Mutating a minibinder against a GyrI-like protein

Our target is a GyrI-like domain-containing protein from Aliiroseovarius sp.

Target sequence: MVALPSPEFVDAPARCFVGLSDRFTKDTVGKIPALYERFFQAQFCPEHGLCGALFGISYNSAPEGFDYAVAVEVTGNGAVPEGACRIGTVAGRYAVFRHRGPVMEIPQLFEAIFNDWMPGAGVELAEGPVFECYPEDPDCDASDEAGMVMRYEIWVPVKG

Starting binder: NEASEYFQEMWDSFPESMKRVFRRYLDENEDLDDEEFAWAFWRFIIRYLMRRFRRGGRFFDWLFEDDQ

Structure prediction before any mutation:
Amino acid sequence: MVALPSPEFVDAPARCFVGLSDRFTKDTVGKIPALYERFFQAQFCPEHGLCGALFGISYNSAPEGFDYAVAVEVTGNGAVPEGACRIGTVAGRYAVFRHRGPVMEIPQLFEAIFNDWMPGAGVELAEGPVFECYPEDPDCDASDEAGMVMRYEIWVPVKG
Amino acid sequence: NEASEYFQEMWDSFPESMKRVFRRYLDENEDLDDEEFAWAFWRFIIRYLMRRFRRGGRFFDWLFEDDQ
């Protein structure tokens, strides 16, 4: 059982990302890693890319499916590589859940956020993407459990 | 289906130490349905891929240029 950390509330501007994106359903989420594999194999390095983190961005969510992108943040309008796309996040308030643990726990954190924390805290989801941030972590290879422990953040847009 | 075939191929490529970590996770979480399993396993796969493509002992060396 994973314990949900207390969030930090952050006011963030609209942010711009460039990456690879595809649409997934509950029957095809098992192919999200293939998107990551393409990203890594391409040695993806967009113009004006910011160092320090990789992002997983969930957007255009509906009952039947959602878009998911593997991306890096960019500071301005530059060339978008062939086959890549630009994804933007919305300016506003975010609940930011910062955690260090085995990556298999991430779905449990999402469940805890949406099914327990948001109702319990009286917080409503705002429009816009929900995203994961995987910052550079020098201690990543020193992690236990065959390197499955890492630091990550879950950014949830919230009203108010 | 295609997701199941991908999972099997990735599992076959994992080092035994990684397989042990995931088996322990399954032992500790005995009641996963197919969807819950798929979500947990793909997170495991992406972490494996992050490690596989890492160079120079730094996470995402080819993406980040902090030594330049």
């Amino acid at each position: 059982m994973v314990a949900l950390p207390s969030p930090e509330f952050v006011d963030a501007p609209a942010r711009c990302f460039v990456g690879l994106s595809d649409r997934f359903t509950k029957d095809t989420v098992g192919k999200i890693p293939a998107l990551y594999e393409r990203f890594f194999q391409a040695q993806f390095c967009p113009e004006h890319g910011l160092c320090g983190a990789l992002f997983g961005i969930s957007y255009n969510s509906a009952p039947e499916g959602f878009d998911y992108a593997v991306a890096v943040e960019v500071t301005g309008n530059g060339a978008v590589p062939e086959g890549a796309c630009r994804i933007g996040t919305v300016a506003g308030r975010y609940a930011v859940f910062r955690h260090r643990g085995p990556v298999m726990e991430i779905p449990q954190l999402f469940e805890a956020i949406f099914n327990d924390w948001m109702p319990g805290a009286g917080v409503e989801l705002a429009e816009g993407p929900v995203f994961e941030c995987y910052p550079e972590d020098p201690d990543c290879d020193a992690s236990d459990e065959a390197g499955m422990v890492m630091r990550y953040e879950i950014w949830v847009p919230v009203k108010g | 289906n295609e997701a199941s075939e991908y999972f099997q191929e990735m599992w076959d490529s994992f080092p035994e130490s990684m397989k042990r970590v995931f088996r322990r996770y399954l032992d500790e979480n005995e009641d996963l349905d197919d969807e819950e399993f798929a979500w947990a396993f793909w997170r495991f796969i992406i972490r494996y891929l992050m490690r596989r493509f890492r160079r120079g002992g730094r996470f995402f060396d080819w993406l980040f240029e902090d030594d330049q």

Every structure and outcome here is a computational prediction, and none comes from an assay.

We begin with Tyr48Gln + Gly57Ala. The binder's Tyr48 only grazes the target's Met148, and Gly57 grazes Asp141. Predicted affinity decreases. The model cannot place this mutant reliably, which such faint contacts don't explain. Perhaps the binder's own shape suffers, since glycine allows loop turns that alanine resists.

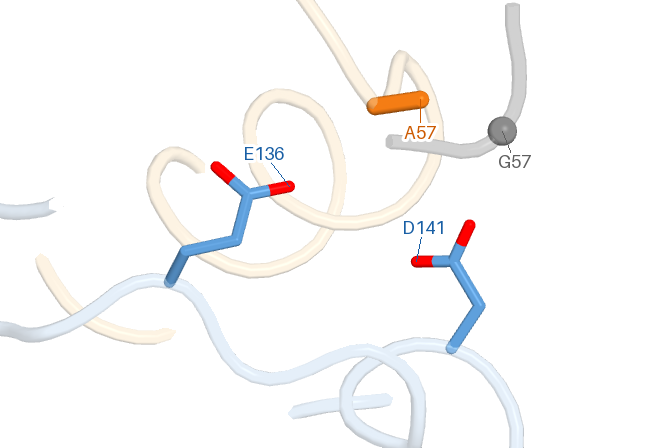
Gly57Ala laid onto the earlier pose near Glu136 and Asp141, with the old side chain gray, the new one orange and target residues blue. These views use one predicted model apiece and draw its polar contacts as dashes; the description keeps to bonds found in a majority of the models.

Next comes Phe60Trp + Glu65Gly. Phe60 rests on the target's Leu54, while Glu65 has no lasting contact. This mutant ranks worse than the starting design. Its position on the target is uncertain, so we cannot read new contacts or separate the two mutations.

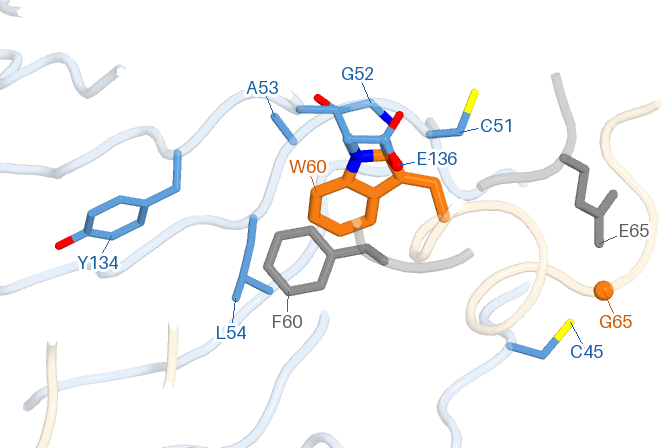
Phe60Trp + Glu65Gly, with target residues including Cys51, Leu54 and Tyr134.

In Glu2Trp + Phe44Asp, we replace a glutamate that forms a salt bridge with the target's Lys31, and a ring lying against its Met104 and Met148. By the model, the mutant is less likely to bind. No dependable pose emerges. Losing the charge pair could hurt, as could putting a carboxylate between two oily methionines.

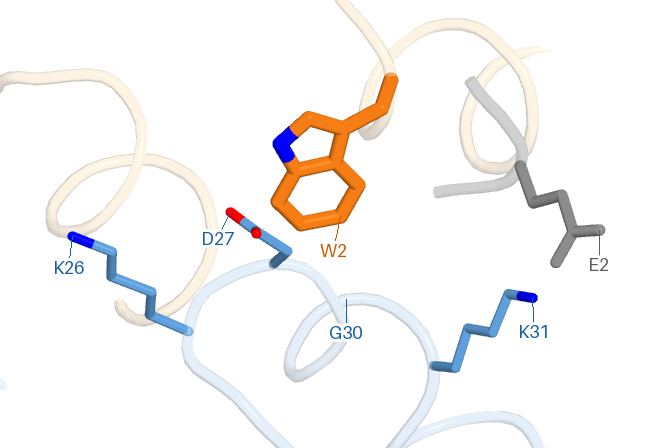
Glu2Trp laid onto the earlier pose, near the target's Gly30 and Lys31.

Now take Met18Phe + Phe64Ile. Met18 touches the target's Met148, and Phe64 its Cys51. The ranking stays about the same, so we keep the starting design. Phe18 still reaches Met148, while Ile64 makes no regular contact, suggesting that the Cys51 contact contributes little here.

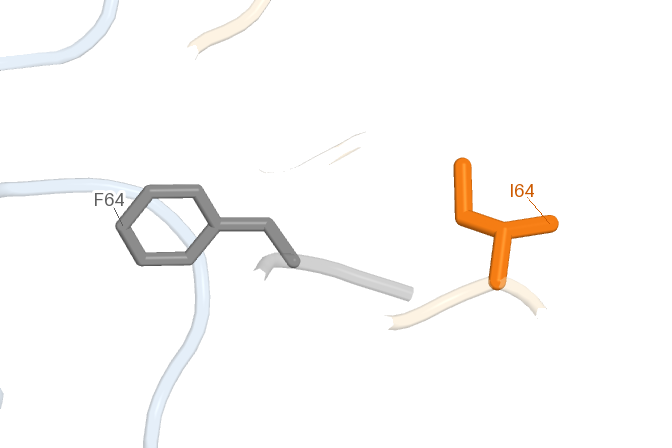
Phe64Ile, with the old binder laid onto the new pose and no target residue close enough to draw.

Our next mutant is Ala3Ile + Phe60Trp. Ala3 just brushes the target's Gly30 and Lys31, and Phe60 sits on Leu54. Predicted affinity increases greatly, and this becomes the best design so far. Ile3 now lies firmly against Gly30 and Lys31. Trp60 moves to the target's Phe40, and the binder's Phe59 gains Phe39 and Phe40. Better hydrophobic coverage in both places may be the reason. Remember, though, that Trp60 also appeared in a losing pair, so we cannot credit it alone.

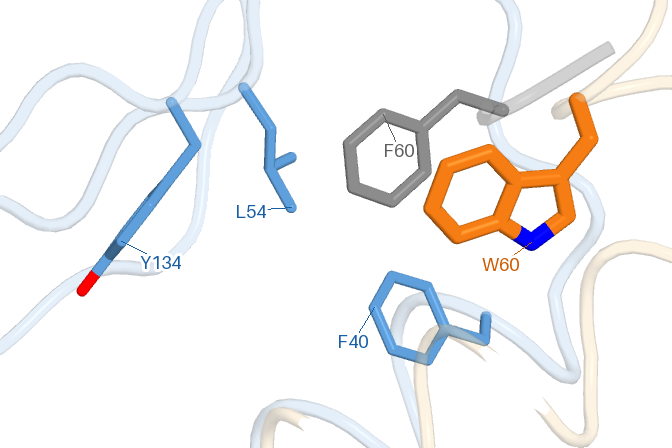
Phe60Trp with the target's Phe40, Leu54 and Tyr134.

From that design we make Glu2Asn + Ile3Glu, changing the two binder residues that meet the target's Lys31. The pair is expected to reduce affinity. Asn2 loses the salt bridge, and Glu3 hydrogen-bonds to the backbone of Gly30 but leaves Lys31 uncovered. One hydrogen bond apparently doesn't repay those losses.

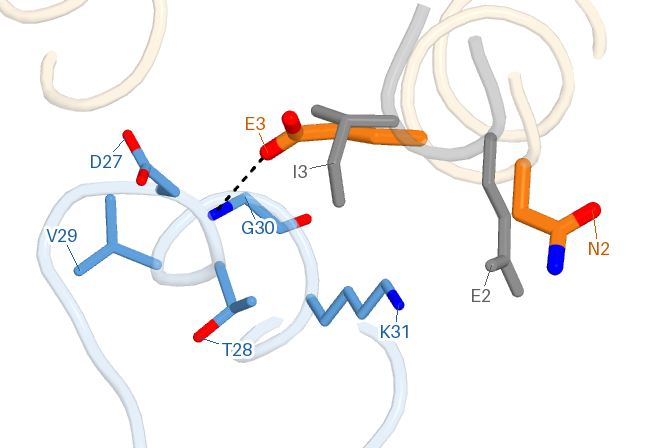
Glu2Asn + Ile3Glu beside the target's stretch from Asp27 to Lys31.

Consider Trp42Ile + Leu49Met, both in the binder's third helix. Trp42 contacts the target's Val29, Ile32, Pro33 and Tyr68, and Leu49 contacts Pro33, Glu37 and Phe40. This mutant ranks far worse. The model finds no trustworthy arrangement for it. Branched isoleucine may fit this helix position poorly, or flexible methionine may fill leucine's place less well.

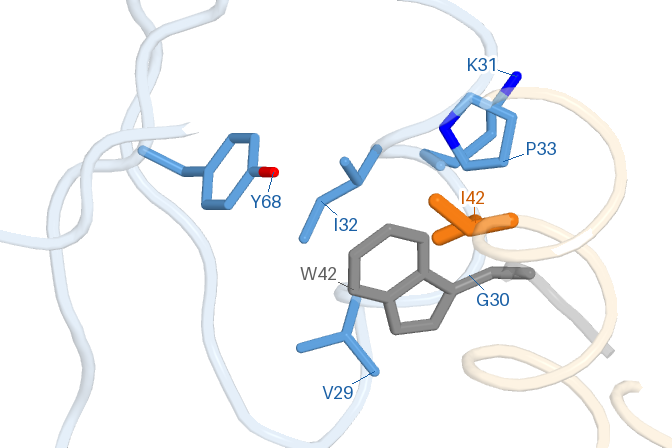
Trp42Ile laid onto the earlier pose, among the target's Val29, Ile32, Pro33 and Tyr68.

Phe44Leu changes only the ring that spans the target's Met104 and Met148. It is predicted to destabilize the complex. Leu44 keeps Met148 but loses Met104, so in this setting the smaller side chain seems unable to bridge them.

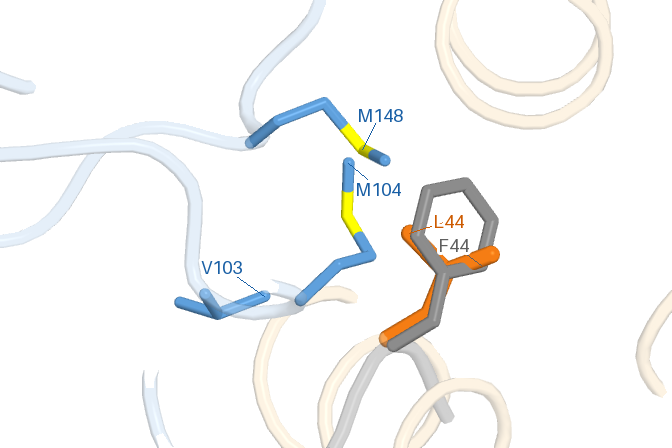
Phe44Leu with the target's Val103, Met104 and Met148.

With Trp42Gln, we return to the large ring against the target's Val29, Ile32, Pro33 and Tyr68. The model finds this mutant more likely to bind, and we carry it forward. Gln42 lies against Gly30 and Pro33, and the binder's Met50 picks up Tyr36. A slim polar side chain may suit the exposed backbone around Gly30 and let the helix settle. Evidently bulk is not required here.

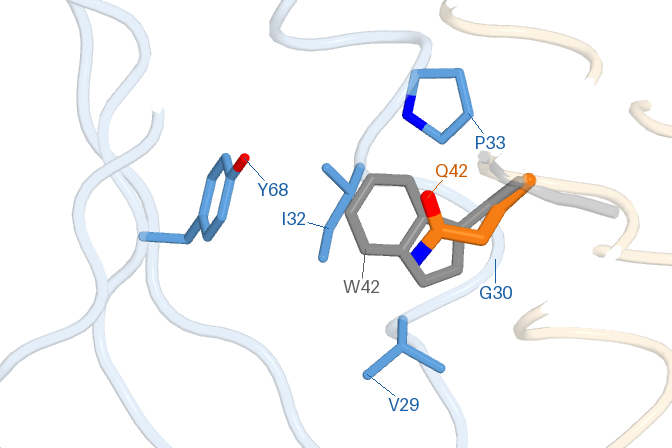
Trp42Gln with the target's Val29, Gly30, Ile32, Pro33 and Tyr68.

Then we have Tyr25Trp + Arg43Tyr + Phe53Ala + Arg54Lys. Tyr25 touches the target's Met104. Arg43 lies along Val103, Ile106 and Pro107, with a salt bridge to Glu132 and a hydrogen bond to Tyr134. Phe53 contacts Glu37, Phe40 and Gln41, and Arg54 has no stable partner. Together, the mutations are expected to enhance affinity, and we keep them all. Trp25 retains Met104, Ala53 retains only Phe40, and Lys54 remains free. Tyr43 covers the same hydrophobic residues as the arginine and hydrogen-bonds to Glu132. A ring with a polar tip plausibly suits an oily site containing an acid, but its share of the gain is unknown.

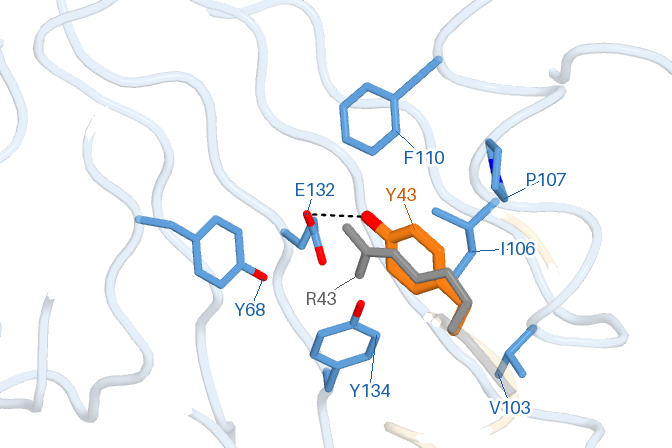
Arg43Tyr with target residues including Val103, Ile106, Pro107 and Glu132.

On that background we try Phe44Tyr + Arg47Met + Arg51Ala + Ala53Arg. Phe44 spans the target's Met104 and Met148, and Ala53 touches Phe40. Arg47 lies against Val103, Met148 and Met150 and hydrogen-bonds to the backbone of Gly147, while Arg51 bonds to that of Ala146. Predicted affinity decreases sharply. The pose shifts: Tyr44 loses Met148, Met47 loses Met150, and Ala51 loses contact, though Arg53 still meets Phe40. Neither methionine nor alanine can replace the arginines' hydrogen bonds, so releasing this target loop is one likely cause.

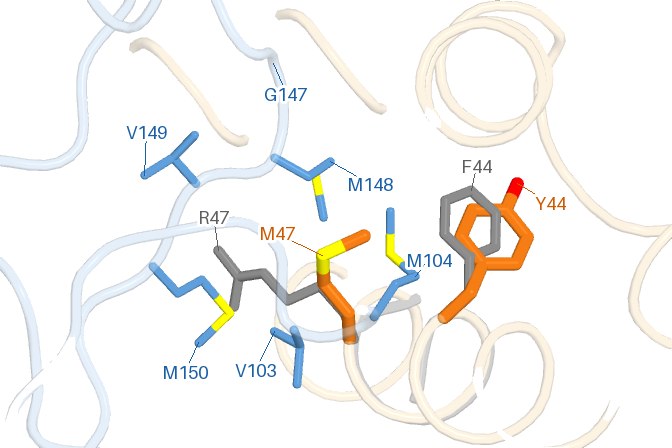
Phe44Tyr + Arg47Met with the target's Val103, Met104 and Gly147 through Met150.

Gly56Ala + Asp66Arg alters a glycine with no regular contact and an aspartate that skims the target's Cys51. Predicted affinity hardly changes, and we leave these mutations behind. Neither new residue engages the target. The binder's Arg51 trades its bond to Ala146 for a salt bridge with Asp144, one of several shifts that may cancel out.

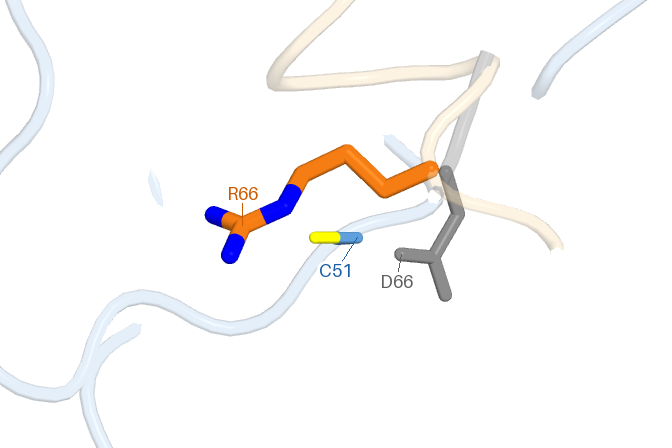
Asp66Arg near the target's Cys51.

Val21Gly removes a side chain that rests against the target's Ala146 and Met148. The mutant ranks worse. Gly21 scarcely reaches either residue, and although the binder's Ser17 gains a hydrogen bond to the backbone of Glu145, its Tyr6 loses contacts around Pro33. With its neighbors unchanged, the glycine may leave a gap.

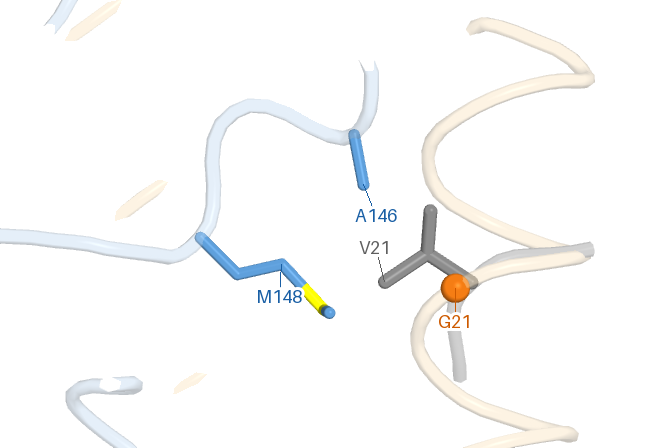
Val21Gly with the target's Ala146 and Met148.

Now we turn to Ala53Glu + Phe64Ile. Ala53 touches the target's Phe40, and Phe64 by now contacts the target's Gly52, Ala53, Pro135 and Glu136. This pair is predicted to destabilize the complex. Glu53 stays against Phe40, Ile64 disengages, and the binder's backbone bonds to Gln43 disappear. Phe64Ile was tolerated in an earlier pair, but the ring now has more to lose. A charge beside Phe40 may also cost something.

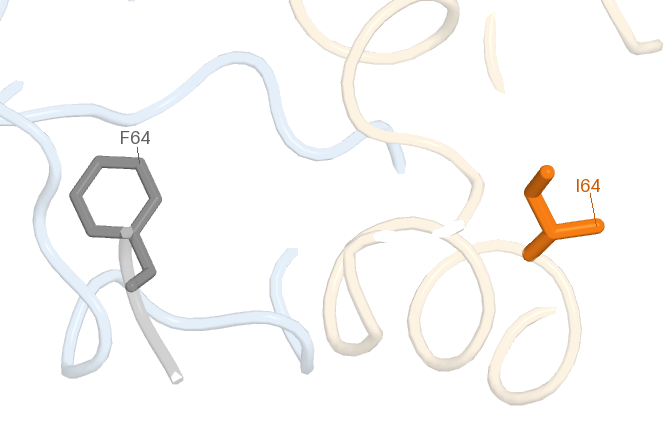
Phe64Ile, with the old binder laid onto the new pose and no target residue within drawing distance.

What about Val21Gly + Phe44Leu? Both original residues touch the target's Met148, with Val21 also on Ala146 and Phe44 on Met104. Predicted affinity increases, giving a new best design so far. Leu44 now reaches both methionines, Ser17 bonds to the backbone of the target's Glu145, and Gln42 to that of Val29. Each mutation lost on its own, although Phe44Leu was tried on an earlier design. Shrinking both may let the binder sit closer, bringing leucine within reach of Met104.

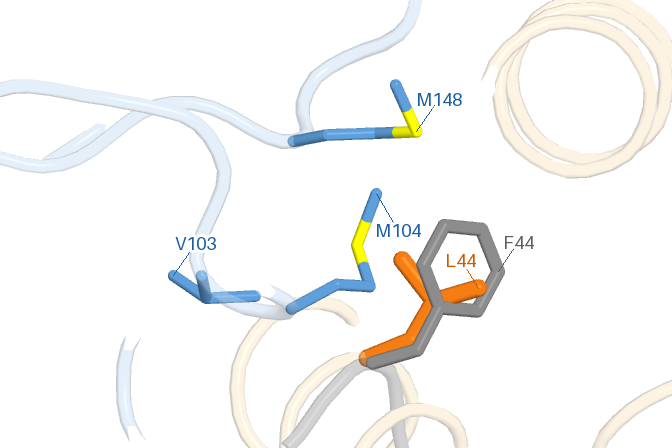
Phe44Leu in the double mutant, with the target's Val103, Met104 and Met148.

Ser17Lys replaces the serine bonded to the backbone of the target's Glu145. By the model, binding is about as likely as before, so serine stays. Lys17 only brushes Glu145 and Ala146 and forms no salt bridge, suggesting that the serine's bond is dispensable.

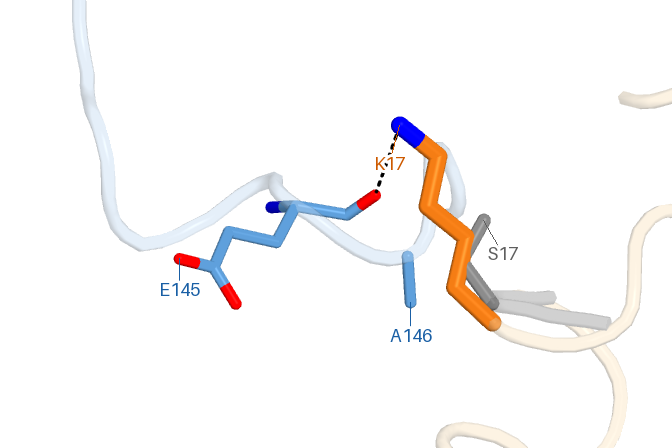
Ser17Lys with the target's Glu145 and Ala146.

Our best design overall therefore carries Ala3Ile + Val21Gly + Tyr25Trp + Trp42Gln + Arg43Tyr + Phe44Leu + Phe53Ala + Arg54Lys + Phe60Trp. It ranks far better than the start, and the model is confident of its interface.

Final binder: NEISEYFQEMWDSFPESMKRGFRRWLDENEDLDDEEFAWAFQYLIIRYLMRRAKRGGRFWDWLFEDDQ

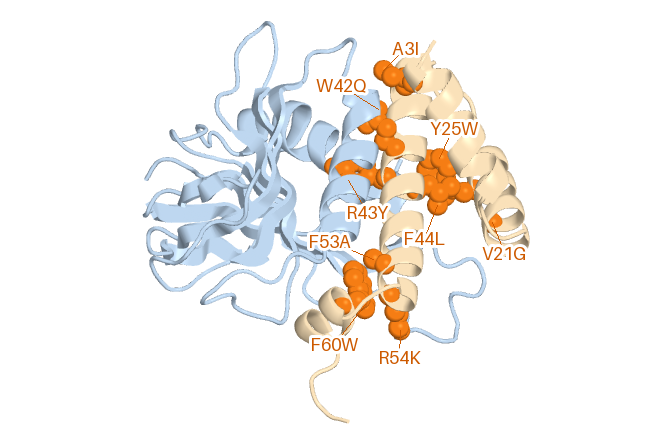
The final complex, with the target pale blue, the binder pale orange and the mutated side chains as orange spheres.

So what does this target want? The predictions favor an interface carried by the binder's third helix. There, glutamine at 42 meets the target's backbone at Val29 and Gly30, and tyrosine at 43 covers Val103, Ile106 and Pro107 while bonding to Glu132. Position 44 needs a hydrophobic side chain spanning Met104 and Met148, with leucine favored when 21 is glycine. Arginines at 47 and 51 hold the target's loop around Gly147, while Ile46, Leu49 and Met50 cover the surface from Pro33 to Phe40.

On either side, the predictions favor the binder's Glu2 and Ile3 against the target's Lys31, and aromatic rings at 59, 60 and 64, the first two against Phe40. They argue against stripping the arginines, putting charge at 44 or 53, or shrinking 21 or 44 alone. Many of these preferences come from combined mutations, so each may depend on its neighbors.